The target is an archaeal hydrogenase maturation protease.

Target sequence: MGNINNILKQTIKSGLDARLYHTLRQWVNGYSLLLIYGLGEVLRGDDALGIYIAESLKRKSLPKTLIHSGKTPEELFELVEELYPSHLLIIDAIHSNTLMEGEILFLKEVSEIPTSTFSTHTIPLSQILKLLTEIHPVKTAVIGVTASTSEIGTEISQKVKNSSNILLSTIVEVLESFRGRGRTAGEHPL

Starting binder, a 65-residue minibinder: SLEEQYAKREKSYKKLEIILAYFKEQARKNPEKEEKYESLQETAIVLMEGTKKKMKELKKEIAKQ

In silico complex, binder last:
Amino acid sequence: MGNINNILKQTIKSGLDARLYHTLRQWVNGYSLLLIYGLGEVLRGDDALGIYIAESLKRKSLPKTLIHSGKTPEELFELVEELYPSHLLIIDAIHSNTLMEGEILFLKEVSEIPTSTFSTHTIPLSQILKLLTEIHPVKTAVIGVTASTSEIGTEISQKVKNSSNILLSTIVEVLESFRGRGRTAGEHPL
Amino acid sequence: SLEEQYAKREKSYKKLEIILAYFKEQARKNPEKEEKYESLQETAIVLMEGTKKKMKELKKEIAKQ
């Protein structure tokens, strides 16, 4: 009778976004190799958030997960060709005229991806993802954080950084939930 | 190394050439999907141009060593 409340308390206590936790866990379920790619550019304000999250994830030693970051979509193609992941998760900043900054969006439809943070010579992320899914059996999604600044030489804003840290914690908790239980430890979670 | 980065991108460029040829053949085989495969061809060409540009930049950096 209190199962929903207990689930919410568990995710909220660890600084998680409970809705994102559930959605991401469902999406990644059954993965054999997850590639997380943080898209962005350092010292470009909130557009660095994808790199920030990816660099933080690299320190976590997550099960069946490889973490990369960069600013060029050619690297994404190269990584998918080399690694053959079952799942590809892209983390990027979203610039929106209609959403408040610091919102976290889970986008599985490529046509729903808002204005790109890429340079003027970079093809849209949606076009790269269409090509990748045509030639590889890879399940793709984008998690975006709505951003307020991309000025050169600036740091990530505090509000966007707070949302990025919630996203980071949520990803960690989701992936840790798939770590093997076969270490003879009890099966009594929490 | 810069030489390893160049070699990796050269390998990617060659793979993109094969992928481009595949999309051209799919467009011919599937006229009802011609617009889809033409769009995919354009994407592959843009990726090839970006890869080639990066290779030229790397070659210049290697020459400075």

Every structure and binding outcome described here is computed, not measured at the bench.

Q: The first candidate makes one replacement in the starting design, R9->K on helix 1 of the binder. Is its effect on affinity positive, negative, or null?

A: Positive, by prediction. The binder's R9 forms a salt bridge with the target's E78. K9 keeps that salt bridge and also rests against E78. Both side chains are positively charged and suit an acidic partner, so the gain probably comes from how lysine settles here, not from any new kind of chemistry. K9 carries forward into the parent.

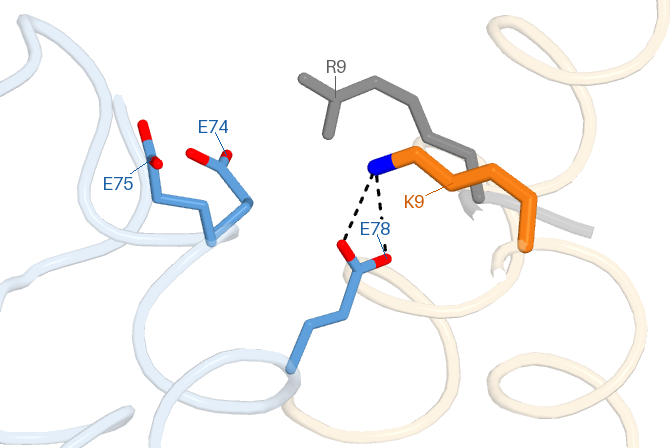
The R9->K replacement, with the old side chain in gray, the new one in orange, and the target's E74, E75 and E78 in blue. The close-ups each come from a single predicted structure, whose polar contacts are dashed; the text counts only contacts that most of the models share.

Q: The next candidate combines S12->T on helix 1 with T51->V on helix 2. What is the expected binding outcome?

A: Probably improved binding. In the parent, S12 touches the target's E78, while T51 has no lasting contact with the target. T12 hydrogen-bonds to E78 and reaches F77 as well, and V51 now lies against E74. Nearby, the binder's L47 picks up P73. Threonine's extra methyl group plausibly helps beside F77, but the two replacements arrive together, so the gain can't be divided between them. Both join the parent.

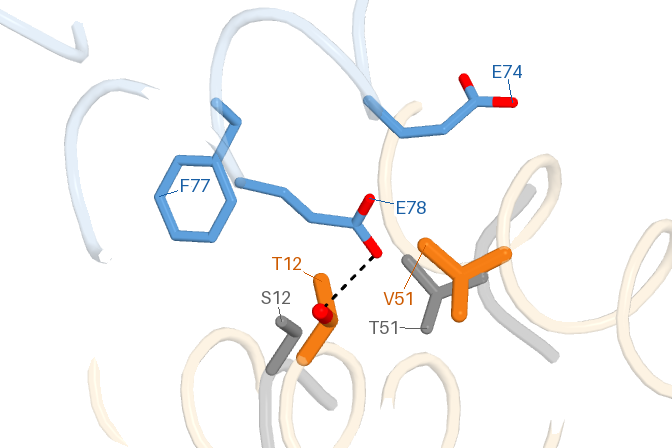
The S12->T and T51->V replacements, shown with the target's E74, F77 and E78.

Q: Assume K9->A and I19->V on helix 1 and L40->Y on helix 2 were introduced together. Is binding to the target predicted to drop?

A: Yes, and by a large margin. A9 loses both the salt bridge and the contact with the target's E78. V19 gives up F77 but touches L131 and still meets I135. Y40 keeps all of L40's neighbors: K130, L131 and E134. The binder's K8 also swaps its salt bridge from E82 to E75, and T12 leaves F77 and E78 for E74. Losing a positive charge opposite an acidic residue is a likely contributor, though this trio can't prove it. The parent stays as it was.

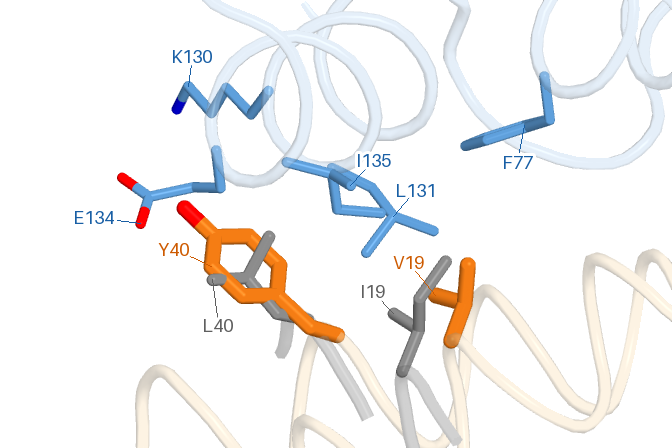
The L40->Y and I19->V replacements, shown with the target's F77, K130, L131, E134 and I135.

Q: Another candidate pairs K8->S on helix 1 with A44->P on helix 2. Is the effect on affinity positive, negative, or null?

A: Strongly negative, according to the model. In the parent, K8 touches the target's E78 and forms a salt bridge with E82, while A44 only grazes L131. With both replacements in place, the model can't settle on a reliable docked arrangement, so there are no new contacts to interpret. Serine removes a positive charge, and proline tends to disrupt helices. Either could be responsible. Neither is kept.

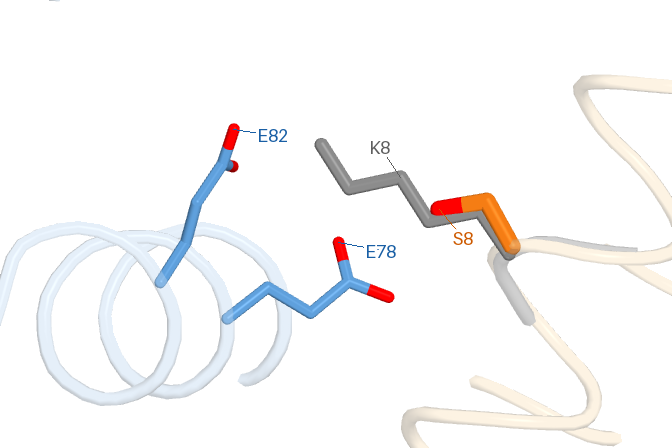
The K8->S replacement laid onto the earlier design's pose, with the target's E78 and E82.

Q: What is the expected binding outcome of K36->R, on helix 2 of the binder?

A: Probably unchanged binding. K36 forms a salt bridge with the target's E134, and R36 preserves it. The arginine also lies against the target's K130, which carries the same positive charge. Any benefit from the extra contact may be offset by that repulsion. The parent keeps K36.

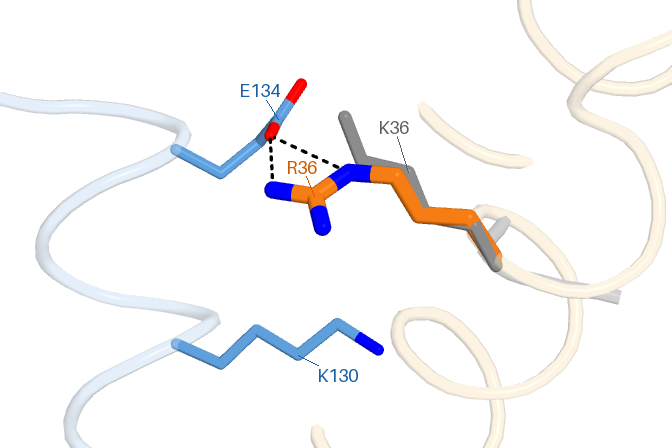
The K36->R replacement, shown with the target's K130 and E134.

Q: Assume K15->R on helix 1 is introduced along with A44->V and G50->L on helix 2. Is binding to the target predicted to drop?

A: No, it's predicted to rise. R15 keeps K15's salt bridge with the target's E81 and adds contact with F77. V44 sits firmly against L131, where A44 made only slight contact. L50 reaches P73 and T122, whereas G50 just brushes E74. The binder's Y37 loses its hydrogen bond to E134, evidently a tolerable price. More nonpolar surface on helix 2 is a reasonable explanation, but the three replacements share the credit. All three enter the parent.

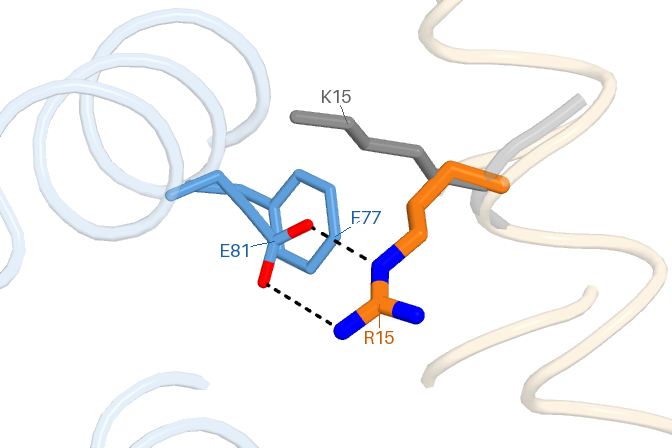
The K15->R replacement, shown with the target's F77 and E81.

Q: I19->V, seen earlier within a trio, now comes alone on helix 1. Is its effect on affinity positive, negative, or null?

A: Null, as far as the model can tell. I19 touches the target's F77 and I135, and the smaller V19 keeps only I135. Both side chains are nonpolar, which may be why the loss is tolerated. The result also suggests that the earlier trio's predicted collapse owes more to K9->A, L40->Y or their combination. The parent retains I19.

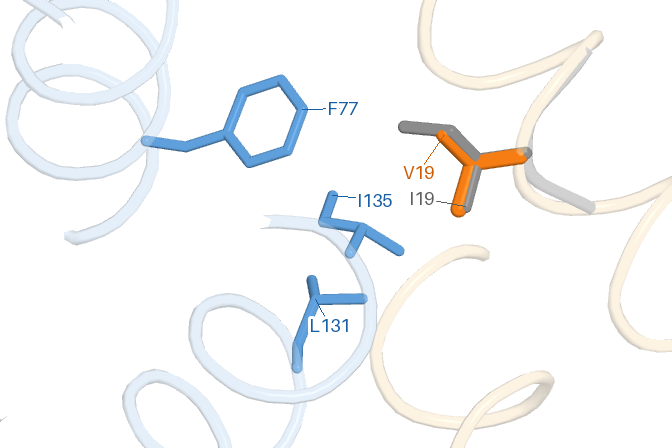
The I19->V replacement, shown with the target's F77, L131 and I135.

Q: The next candidate carries K8->A and K9->P on helix 1, plus S39->A on helix 2. What is the expected binding outcome?

A: Probably much diminished binding. In the parent, K8 bridges to the target's E82 and K9 to E78, and both touch E78. Their replacements hold nothing consistently. S39 barely meets Q127 to begin with, and A39 doesn't hold it either. The whole binder shifts: K11 picks up a salt bridge with E78, Y22 finds I135, and T12 trades F77 and E78 for E74. Two lost positive charges facing acidic residues offer a likely reason, although proline's effect on the helix can't be separated out. The parent is unchanged.

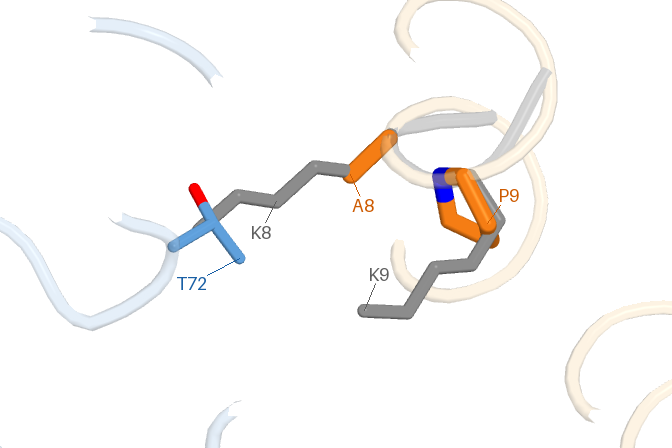
The K8->A and K9->P replacements, with the old binder laid onto the new pose and the target's T72 drawn.

Q: Assume L47->Y were introduced on helix 2. Is binding to the target predicted to drop?

A: Yes, it's predicted to drop. L47 nestles among the target's P73, E74, I123 and I128. Y47 keeps E74 and I123, adds F77, and its side chain hydrogen-bonds to the backbone of E74, but it loses P73 and I128. Elsewhere on the binder, L40 lets go of L131 and V51 lets go of E74, while L50 gains I123. The larger ring probably fits this spot less well than leucine does. L47 stays in the parent.

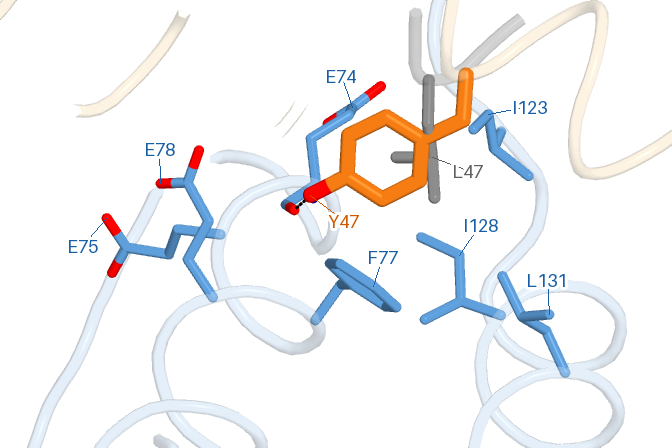
The L47->Y replacement, shown with the target's E74, E75, F77, E78, I123, I128 and L131.

Q: L47->F tests the same position with a ring that has no hydroxyl. Is the effect on affinity positive, negative, or null?

A: Negative, again by prediction. F47 touches the target's E74, F77 and I123 and, like tyrosine, misses P73 and I128. The binder's L40 and T43 both lose L131, and V51 loses E74, though L50 again gains I123. Since both aromatic versions are predicted to do worse, the ring's bulk is a better suspect than tyrosine's polar group. The parent still has L47.

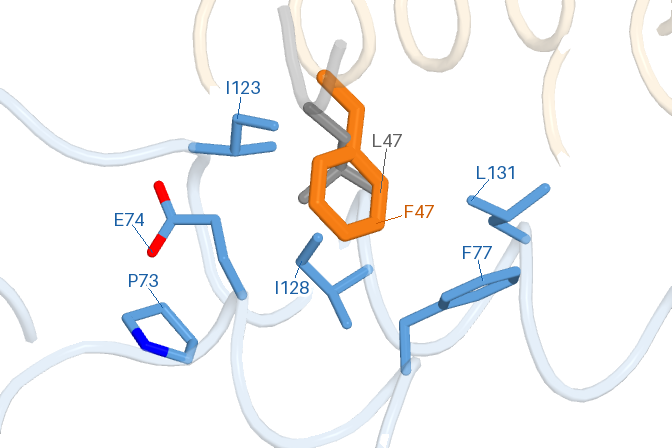
The L47->F replacement, shown with the target's P73, E74, F77, I123, I128 and L131.

Q: What is the expected binding outcome of T43->N, also on helix 2?

A: Probably diminished binding. T43 touches the target's Q127 and L131. N43 keeps Q127, hydrogen-bonds to its backbone and adds I123, but gives up L131. The binder's L40 also loses L131, and L47 loses I123. One new hydrogen bond apparently doesn't compensate for placing a more polar side chain beside nonpolar neighbors. T43 remains.

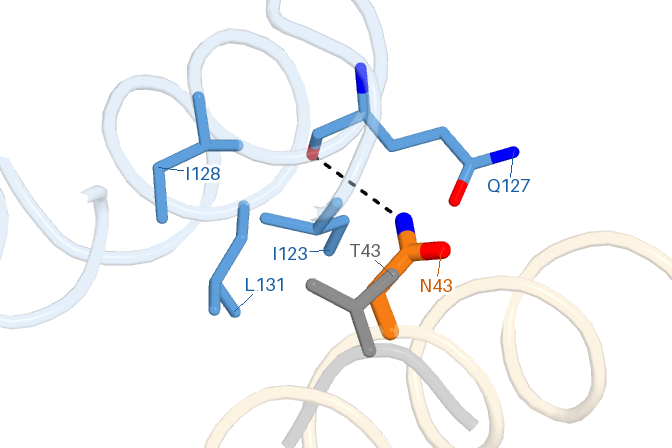
The T43->N replacement, shown with the target's I123, Q127, I128 and L131.

Q: Assume K8->H and F23->L on helix 1 were introduced with T43->I on helix 2. Is binding to the target predicted to drop?

A: Yes, predicted to drop. H8 still meets the target's E82, through a hydrogen bond instead of a salt bridge, but loses E78. L23 only skims L131 and E134 and no longer reaches I135, all three of which F23 holds well. I43 matches T43's contacts with Q127 and L131. The binder's R15 also loses F77. The smaller side chain at position 23 is a plausible weak point, but the replacements can't be judged separately. None is adopted.

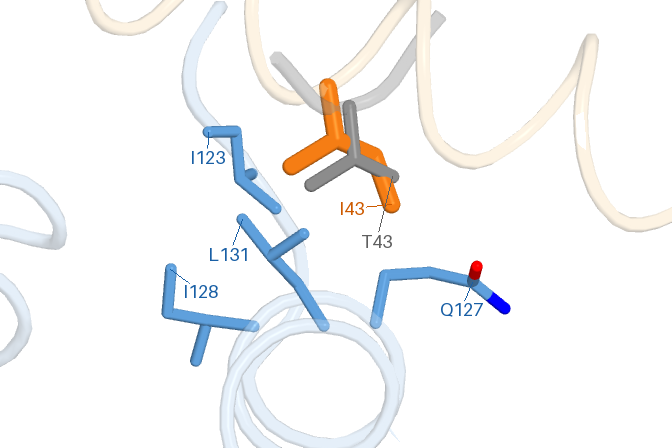
The T43->I replacement, shown with the target's I123, Q127, I128 and L131.

Q: A candidate pairs V46->M with V51->R, both on helix 2. Is the effect on affinity positive, negative, or null?

A: Null, according to the prediction. M46 keeps the target's I123 but drops T122. R51 exchanges V51's contact with E74 for a hydrogen bond to that residue's backbone and a salt bridge with E78. The binder's L50 moves from T122 to E74, and L47 loses P73. The new charge pairing may simply balance the lost contacts. The parent keeps both valines.

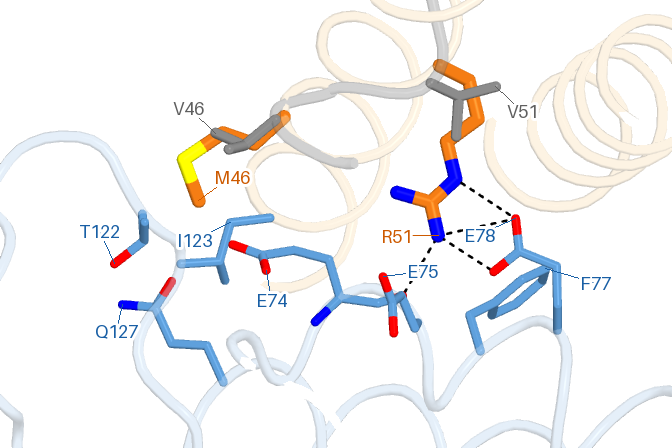
The V51->R and V46->M replacements, shown with the target's E74, E75, F77, E78, T122, I123 and Q127.

Q: Now K8->S returns on helix 1, this time with V44->W on helix 2. What is the expected binding outcome?

A: Probably far weaker binding. The parent's K8 touches the target's E78 and bridges to E82, and its V44 rests on L131. With the pair replaced, the model again finds no dependable placement for the binder. K8->S is common to both candidates that end this way, which makes the missing charge a suspect, but tryptophan's bulk could matter too. Neither replacement is kept.

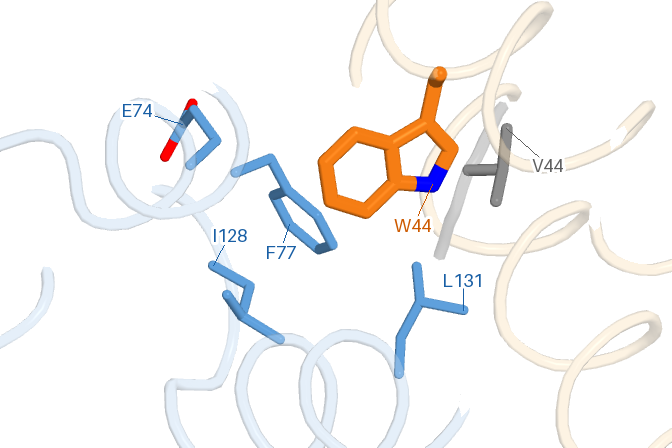
The V44->W replacement, shown with the target's E74, F77, I128 and L131.

Q: Assume T12->R were introduced on helix 1. Is binding to the target predicted to drop?

A: Yes, and sharply. R12 still touches the target's F77 and E78, and it gains contact and a salt bridge with E81. It loses T12's hydrogen bond to E78, while the binder's L47 loses P73 and V51 loses E74. These contacts alone don't fully explain so large a predicted loss. Arginine's much greater size may be disturbing the surrounding fit. T12 stays.

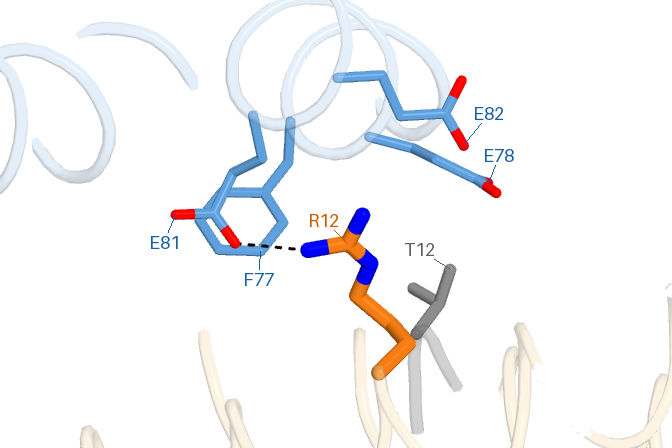
The T12->R replacement, shown with the target's F77, E78, E81 and E82.

Q: The next candidate joins F23->Q on helix 1 with L40->I on helix 2. Is the effect on affinity positive, negative, or null?

A: Negative, by prediction. F23 packs against the target's L131, E134 and I135, whereas Q23 makes only faint contact with E134 and I135. I40 keeps E134 but loses L131. Swapping a large nonpolar side chain for a polar one beside L131 and I135 is a likely cause, with L40->I possibly adding to it. The parent keeps F23 and L40.

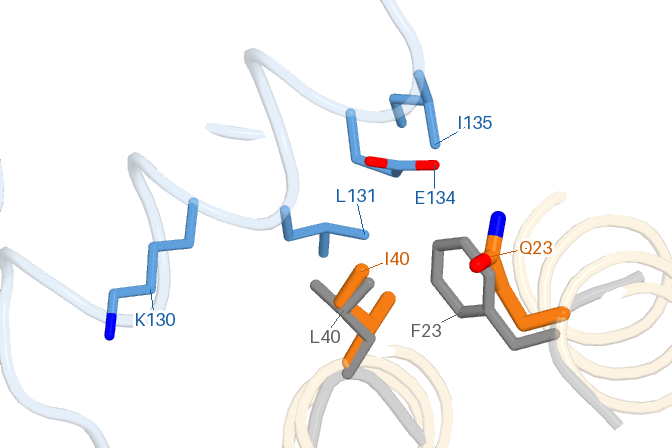
The L40->I and F23->Q replacements, shown with the target's K130, L131, E134 and I135.

Q: What is the expected binding outcome of I19->L on helix 1 together with V46->G on helix 2?

A: Probably unchanged binding. L19 holds the same target residues as I19, F77 and I135. G46 loses T122 and barely meets I123. The binder's T43 gains I128 and L50 gains I123, while F23 lets go of I135. Those gains may make up for the missing side chain at position 46. The parent is not replaced.

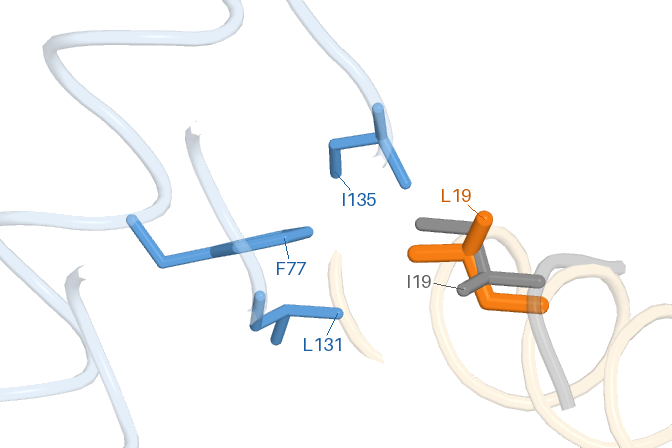
The I19->L replacement, shown with the target's F77, L131 and I135.

The best design overall is therefore the parent carrying R9->K, S12->T, K15->R, A44->V, G50->L and T51->V. It is predicted to bind far better than the starting design, with a confidently modelled interface.

Final sequence: SLEEQYAKKEKTYKRLEIILAYFKEQARKNPEKEEKYESLQETVIVLMELVKKKMKELKKEIAKQ

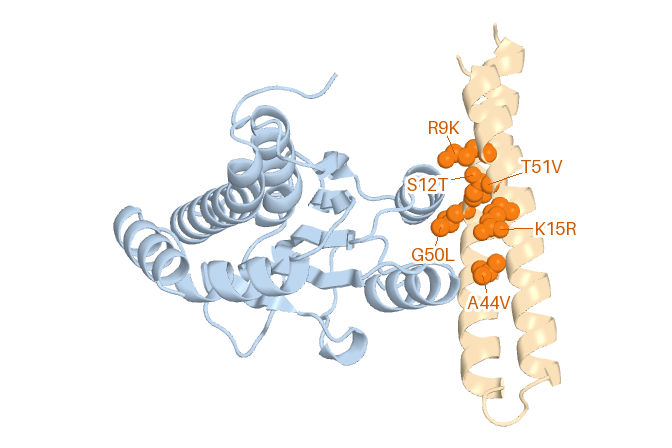
The whole final complex, with the target in pale blue, the binder in pale orange, and the side chains that differ from the start as orange spheres.

So what does this target want from a binder? The predictions favor two helices with different jobs. Helix 1 supplies positive charge to an acidic stretch of the target: K8 to E82, K9 to E78 and R15 to E81. Every candidate that replaces K8, or removes the charge at position 9, is predicted to do worse, though always alongside other replacements. On helix 2, K36 pairs with E134, and arginine serves about equally well there.

Between the charges, position 12 favors a small side chain that can hydrogen-bond. Threonine arrives in an improved pair, while arginine alone is predicted to be costly. Position 19 accepts isoleucine or valine, and probably leucine.

The nonpolar contacts need more care. Position 47 favors leucine over either aromatic ring tested. Position 43 favors threonine over asparagine, with isoleucine unresolved. F23 and L40 look worth keeping, since every candidate that alters them is predicted to do worse, but none tests either one alone. V44, L50 and V51 all arrive in improved combinations, so nonpolar side chains suit those positions, though their individual shares are unknown. Position 51 may also tolerate arginine, and position 46 seems forgiving.

What to avoid, then, is losing the lysines at the start of helix 1, putting bulk at positions 12 or 47, and trading nonpolar contact near L131 for polarity. An added hydrogen bond or salt bridge is no guarantee: several candidates gain one and are still predicted to bind less well.